# A minibinder for a Nocardia recombinase domain

The target is a resolvase/invertase-type recombinase catalytic domain-containing protein from Nocardia.

Target sequence: MRQRPTAIGYLRRDVSGVSWEWHEVRIRGMARRFGYDLADTVAAGSGADRSLPRLLELVRGMDVDAVITPSLVHLGGELPDDLLRLCEINTFEPEATYAARTPVRWEGYR

Starting binder: QSPLMKAELDKKGYEEYTFPGPESEKEFDKYVEEKSKGKSEEETNRIAQEKHREALREAKEEAERKAQ

Modelled complex:
Amino acid sequence: MRQRPTAIGYLRRDVSGVSWEWHEVRIRGMARRFGYDLADTVAAGSGADRSLPRLLELVRGMDVDAVITPSLVHLGGELPDDLLRLCEINTFEPEATYAARTPVRWEGYR
Amino acid sequence: QSPLMKAELDKKGYEEYTFPGPESEKEFDKYVEEKSKGKSEEETNRIAQEKHREALREAKEEAERKAQ
């Protein structure tokens, strides 16, 4: 149930390399910094294609407000349209937040 | 980060919001720390979330001013 904004952490250990534990620490730090409730962190092995569908299922199933990941490289290096339609993406290498531009009148359309 | 990435974001209708630099990061952290002093963890999280959303709103408004 949604009582606070919720985030999920996501990283690929093969992309993080020797830094993967540090990346987990930084994910938790960013969630805390921005006031998200960090519900889970997915630390995927190799093969982003197998991990991204699972991430999308978690985001939909938990009504997640944000995904926190070290960089877009962890998400395949391209903008994940399916994910951005559902939530924002926060990175820290570089620090950035990516969000769907609200359709001009999304609050005005039903 | 790259100009090509930015162009893809604009074409697909997404916004990139960043801190404008280290001073802005420090100001964010200081604001939340000062406003949450002596408050519960729950209230601290709310204050941090509101500041984060304010930054996103400001970035969106600036992008709209630049767009026709």

All structures and effects described here are computed predictions, plausible but never measured.

## The second strand and the helical face

The Gly13Ile + Glu15Asp mutant is predicted to bind much more weakly than the parent sequence, meaning the best design so far. Both positions lie in the binder's second strand, where Gly13 pairs with the backbone of target Arg101, and Glu15 pairs with target Ala99 while salt-bridging Arg101. The mutant has no reliable pose; isoleucine may crowd the pairing, or aspartate may fall short of the arginine.

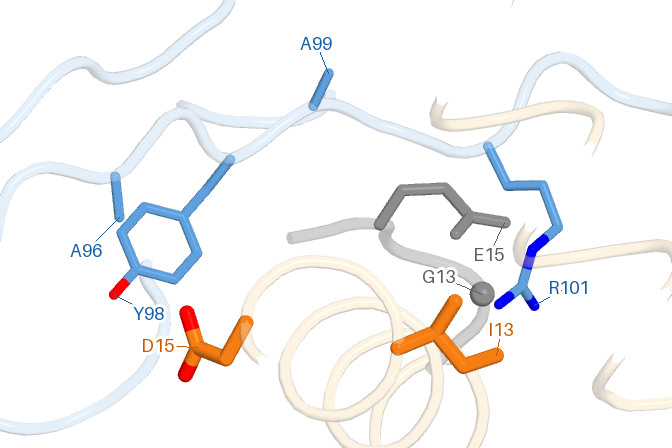
Gly13Ile and Glu15Asp on the parent's pose near target Ala99 and Arg101, with old side chains gray, new ones orange and target residues blue. In every panel, a dashed line is a polar contact in that particular model; the text follows the consensus of the predictions, so the two can differ.

For Glu8Asp + Asp10Trp + Phe19Trp + Asn45Glu, predicted affinity falls sharply. Binder Glu8 has no lasting contact, but Asp10 salt-bridges target Arg101, Phe19 in a loop rests on target Arg33 and Phe34, and Asn45 in the second helix meets target Gly35. With no dependable pose, the blame cannot be apportioned.

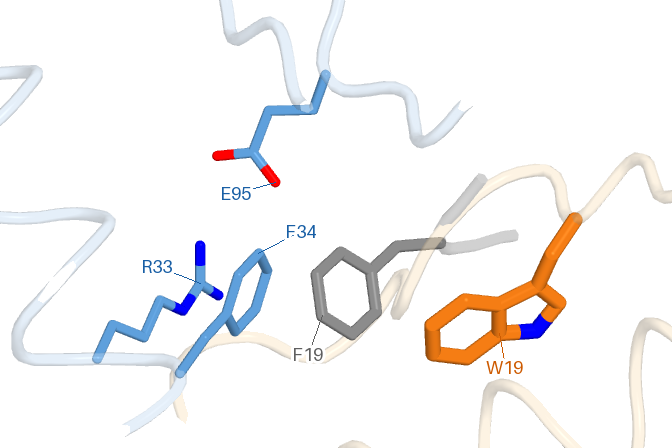
Phe19Trp on the parent's pose, beside target Arg33, Phe34 and Glu95.

According to the structural model, Asp10Glu + Tyr14Arg + His52Leu + Leu56Ile greatly decreases binding. No convincing complex forms. The changes at 10 and 56 are conservative, so I suspect the other two: binder Tyr14 covers target Leu84, Ala99 and Ala100, a nonpolar patch ill suited to arginine, and leucine cannot make His52's hydrogen bond to target Glu88.

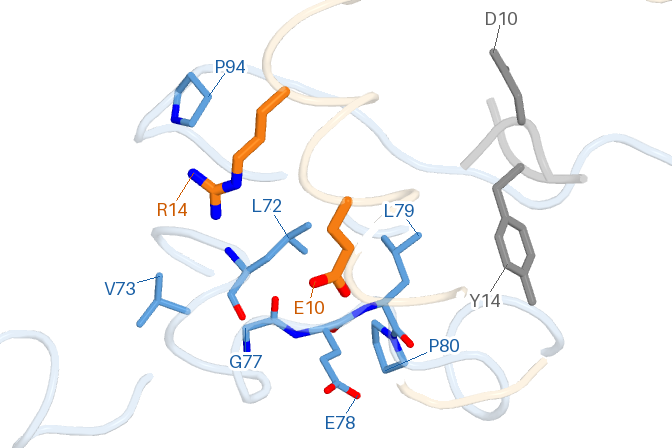
Tyr14Arg and Asp10Glu on the parent's pose, with target Glu78, Leu79 and Pro80.

Binding of the Phe28Thr + Gln49Arg mutant is expected to be far weaker than the parent's. Binder Phe28, in the first helix, lies against target Phe34, while Gln49, in the second, sits against target Pro5 and Tyr36. The mutant's placement is uncertain; threonine offers less nonpolar surface, and arginine may fit poorly.

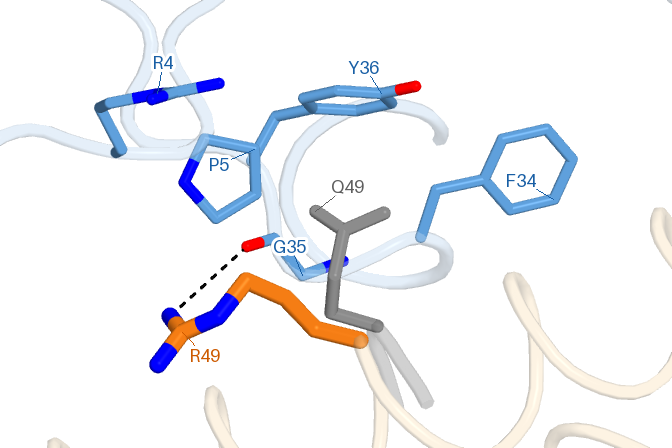
Gln49Arg near target Arg4, Pro5, Phe34 and Tyr36.

With Gly13Asn + Glu15Arg + Glu16Lys + Tyr17Ser, computed affinity drops steeply. This rewrites much of the strand that runs along target Thr97 to Arg101, and no credible pose remains. Arginine at binder position 15 would replace attraction to Arg101 with repulsion, one plausible cause.

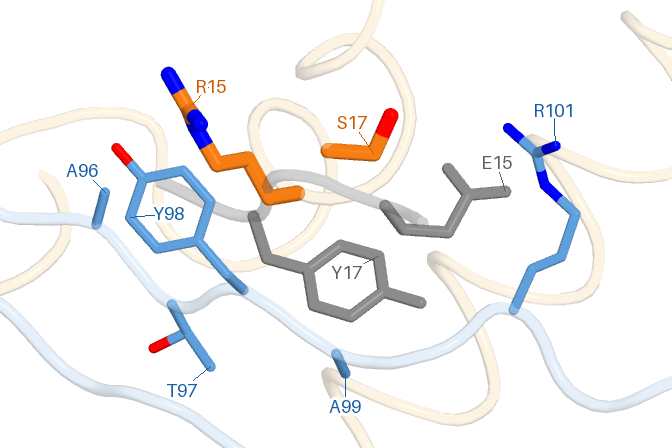
Glu15Arg and Tyr17Ser on the parent's pose, along target Thr97, Ala99 and Arg101.

## Around target Arg101, Asp81 and Arg33

In the model, Leu9Phe + Glu15Tyr greatly increases binding, and this mutant becomes the parent sequence. Binder residue 9, in the first strand, moves from target Leu79 and Tyr98 onto Arg101. Tyr15 gives up the salt bridge but keeps the backbone pairing and still lies against Arg101. Aromatic rings suit arginine's flat, charged end, which may explain the gain, though binder Glu25 also acquires a salt bridge to target Arg33.

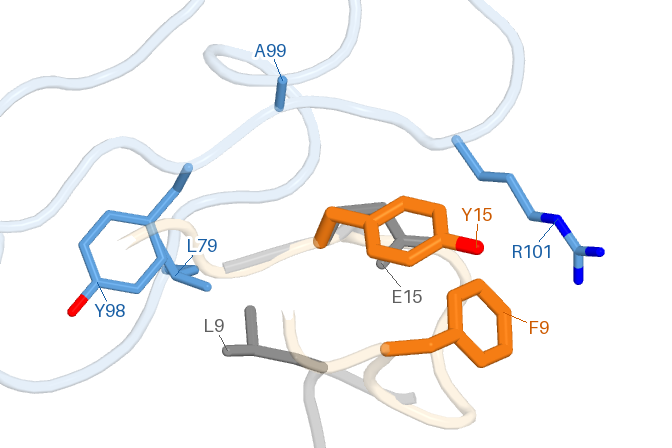
Leu9Phe and Glu15Tyr with target Leu79, Tyr98, Ala99 and Arg101.

The Tyr14Trp + Phe19Ile + Glu42Lys + Asn45Gln mutant is predicted to bind far more weakly than this new parent. Binder Trp14 loses tyrosine's hydrogen bond to target Asp81 and shifts from Ala99 and Ala100 toward Leu79 and Tyr98. Binder Ile19 keeps target Phe34 but loses Glu95, and Lys42 makes no stable contact. A new hydrogen bond from Gln45 to the backbone of target Gly35 apparently cannot compensate.

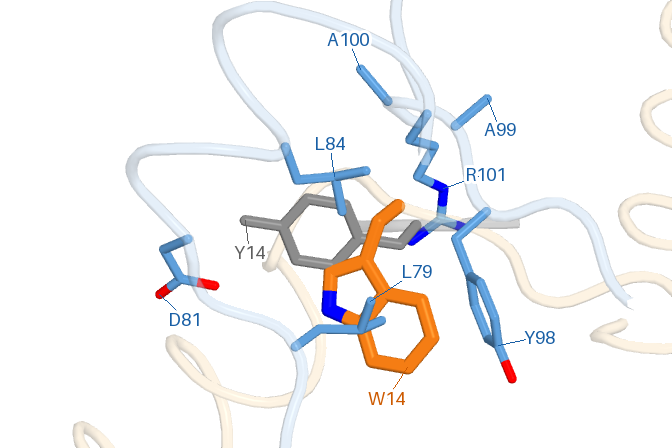
Tyr14Trp among target Leu79, Asp81, Leu84 and Tyr98.

For Phe9Asp + Glu25Lys, modelled affinity falls a long way. The pose becomes unreliable. Aspartate removes the binder's nonpolar contact with target Arg101 at position 9, and Lys25 would put a positive charge beside target Arg33; either could hurt.

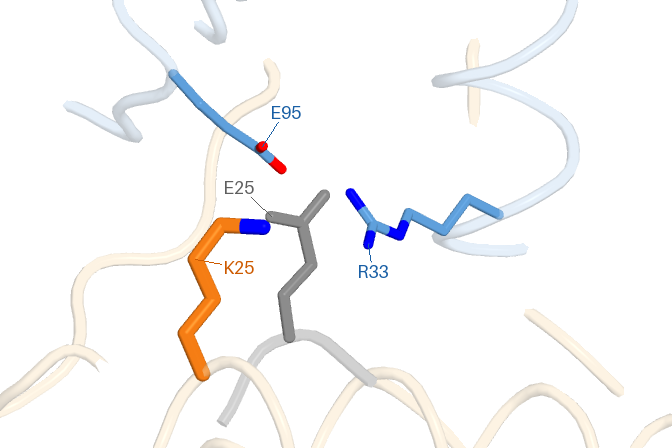
Glu25Lys on the parent's pose, near target Arg33 and Glu95.

The model has Tyr15Met + Glu16Asp + Gln49Asn + Arg53Glu decreasing binding severely. It finds no trustworthy arrangement. The binder loses a ring at target Arg101, shortens the side chains meeting target Tyr98 and Pro5, and reverses the charge of Arg53, which salt-bridges target Glu88.

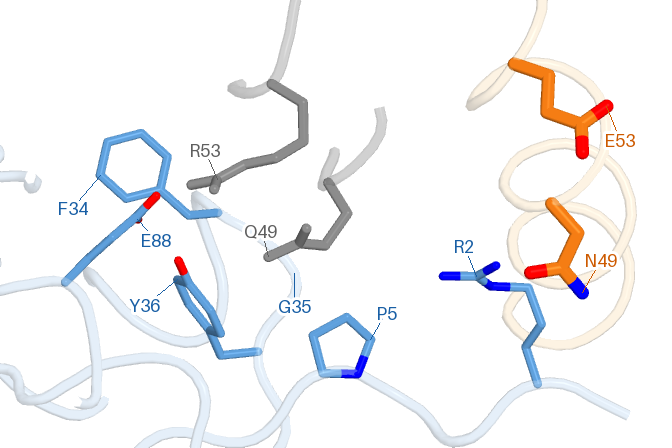
Gln49Asn and Arg53Glu on the parent's pose, near target Pro5, Tyr36 and Glu88.

Binding of Glu16Trp + Tyr17Pro + Glu25Met + Arg53Gln is computed to be much weaker than the parent's. Proline has no amide hydrogen, which probably disrupts the strand pairing: the binder shifts, Thr18 takes over the backbone bond to target Thr97, and Tyr15 lets go of target Ala99 and Arg101. Trp16 only grazes the target, and the salt bridges from binder positions 25 and 53 disappear.

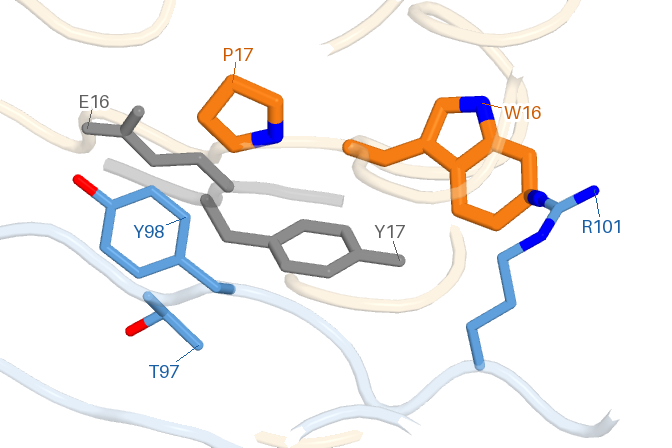
Glu16Trp and Tyr17Pro near target Thr97, Tyr98 and Arg101, with the old binder laid onto the new pose.

For Phe9Met, predicted affinity stays about level, and the parent is kept. Methionine lies against target Arg101 as phenylalanine does, so binder position 9 seems not to need a ring. That points, indirectly, to Tyr15 as the source of the earlier gain.

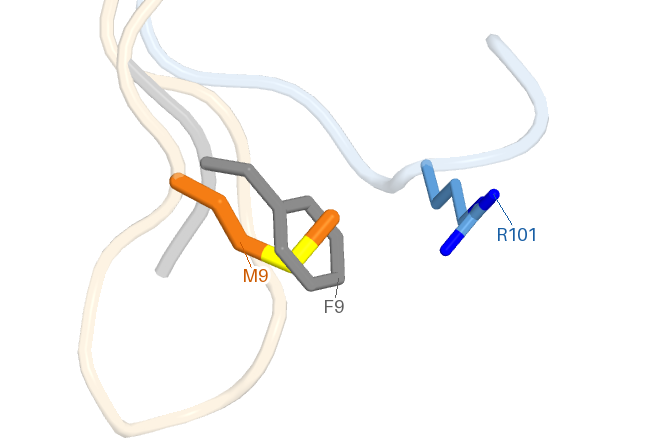
Phe9Met beside target Arg101.

According to the model, Glu64Lys leaves binding essentially unaffected, so it is not carried forward. Binder Glu64, late in the second helix, only brushes target Arg101, and lysine makes no lasting contact. The position is probably too peripheral for charge to matter.

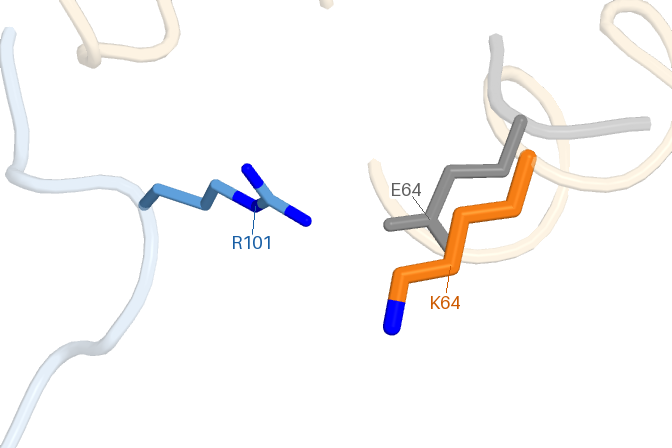
Glu64Lys near target Arg101.

## The strand pairing and the patch around target Phe34

The Tyr15Gln + Ala48Glu mutant is expected to bind much less well than the parent. Glutamine removes the binder's ring from target Arg101, and glutamate puts a larger, charged group where Ala48 meets target Phe34. Without a well-defined pose, the two cannot be separated.

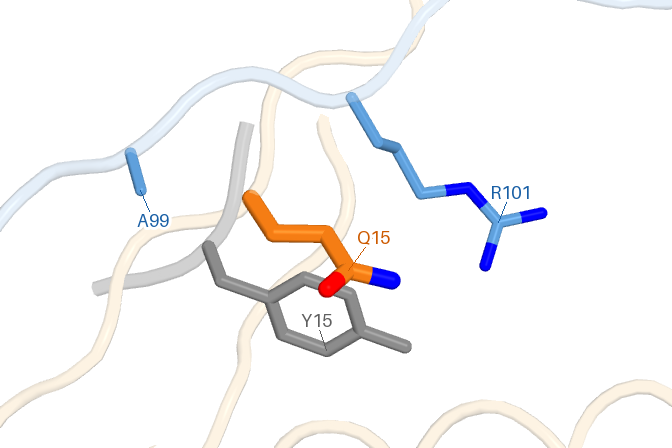
Tyr15Gln with target Ala99 and Arg101.

With Phe9Val + Glu25Ala + Phe28Gln + Arg53His, computed affinity holds roughly steady, and the parent stays. Binder residues 9, 25 and 28 now merely skim target Arg101, Arg33 and Phe34, respectively, while His53 trades target Glu88 and Tyr36 for Trp106. The contacts do not readily explain such tolerance, but these four parent side chains seem dispensable.

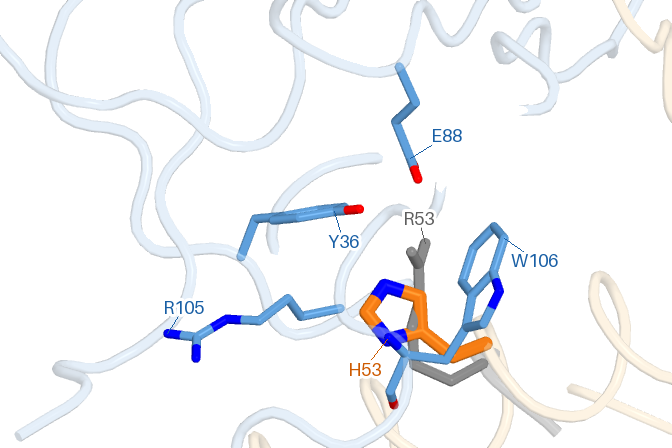
Arg53His among target Tyr36, Glu88 and Trp106.

In the model, Tyr15Phe + Phe19Met + Glu42Arg + Glu64Met strongly decreases binding. Binder Phe15 keeps its backbone bond to target Ala99 but leaves Arg101, hinting that tyrosine's hydroxyl matters, although Met64 now meets that arginine. Binder Met19 hardly reaches target Phe34, and Arg42 sits near the like charge of target Arg4, so there are several suspects.

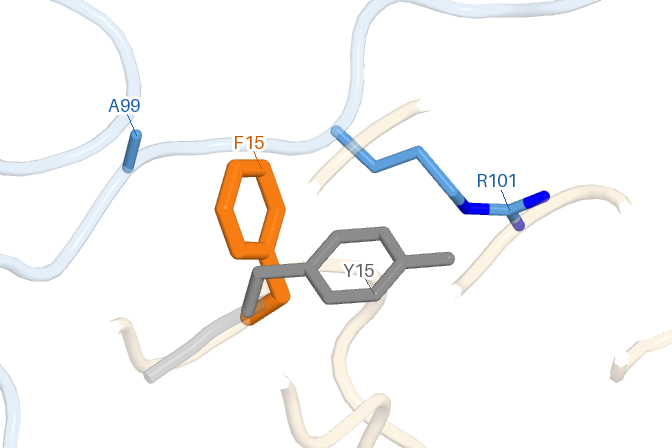
Tyr15Phe with target Ala99 and Arg101.

Binding of the Gln49His mutant is predicted to be stronger than the parent's, and it becomes the parent sequence. Histidine keeps the contacts with target Pro5 and Gly35 and the hydrogen bond to the Phe34 backbone, and adds packing against Tyr36. A flat ring that can still hydrogen-bond seems to suit this site, and here the mutation acts alone.

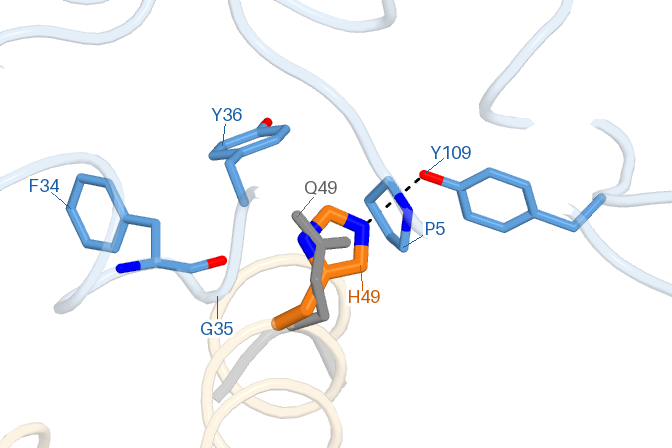
Gln49His among target Pro5, Phe34, Gly35 and Tyr36.

For Tyr15Phe + Tyr17His + Ala48Val + Leu56Phe, predicted affinity falls heavily. No dependable pose emerges. The binder again loses the hydroxyl at 15, alters both Tyr17 and Leu56 where they rest on target Thr97, and adds bulk near target Phe34.

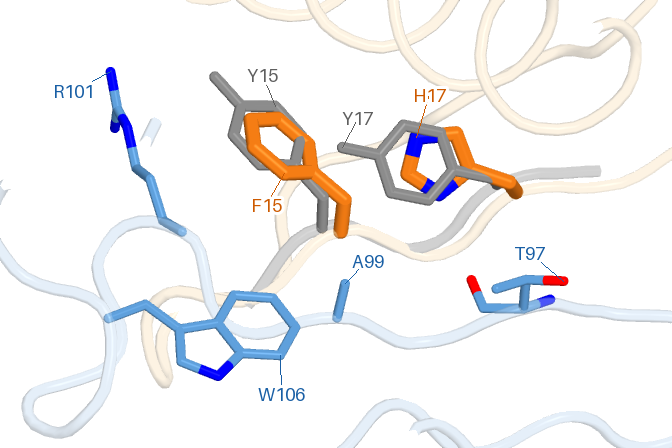
Tyr15Phe and Tyr17His near target Thr97, Ala99 and Arg101.

According to the structural model, Phe9Leu + Glu16Ile + Ser24Glu + His52Phe increases binding, and all four are carried forward. Binder Leu9 stays on target Arg101, Ile16 offers a nonpolar side chain to target Tyr98, and Glu24, like serine, makes no stable contact. Phe52 extends histidine's contact with target Phe34 to Tyr36 and Thr97. Better nonpolar packing at 16 and 52 is the likely explanation, though neither is tested alone.

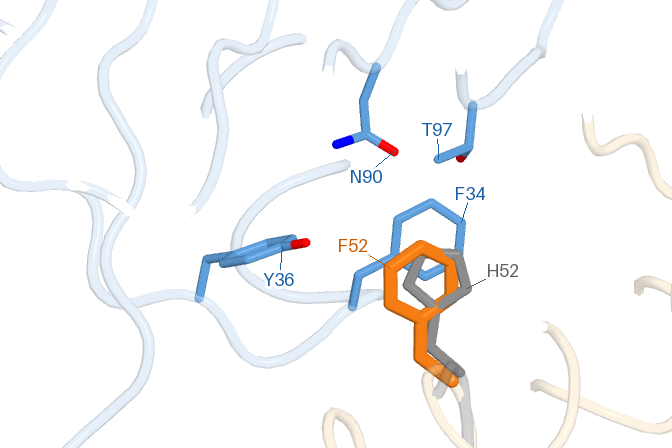
His52Phe among target Phe34, Tyr36, Asn90 and Thr97.

## What the target asks of a binder

The best design is this last mutant, with a confidently modelled interface and far stronger predicted binding than the start. Its net changes are Glu15Tyr + Glu16Ile + Ser24Glu + Gln49His + His52Phe.

Final binder: QSPLMKAELDKKGYYIYTFPGPEEEKEFDKYVEEKSKGKSEEETNRIAHEKFREALREAKEEAERKAQ

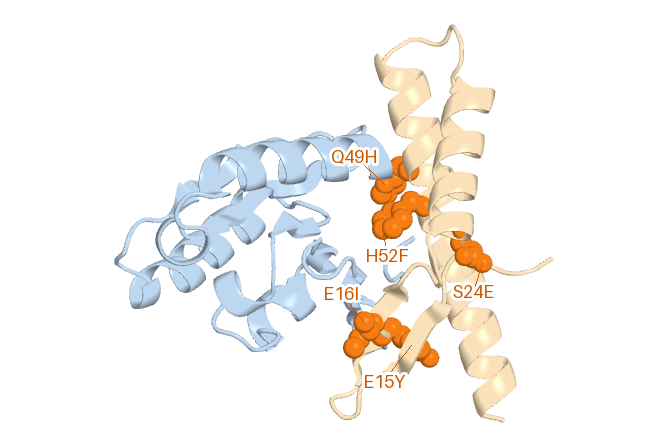
The final complex, target pale blue and binder pale orange, with side chains that differ from the start as orange spheres.

The predictions favor an intact strand, binder residues 13 to 18, running along target Ala96 to Arg101. It carries tyrosine at 14 for target Leu84 and Asp81, tyrosine at 15 for Arg101, isoleucine at 16 for Tyr98 and tyrosine at 17 for Thr97. Around target Phe34 and Tyr36, they favor rings: binder Phe19, His49 and Phe52. Binder position 9 accepts various nonpolar side chains, 64 tolerates charge reversal, and the salt bridges from 25 and 53 appear optional.

They disfavor proline in the paired strand, replacing Tyr14, Tyr15 or Phe19, enlarging Ala48, and bringing like charges against target Arg33, Glu88 or Arg101. Those warnings all come from combined mutations, so each is an inference.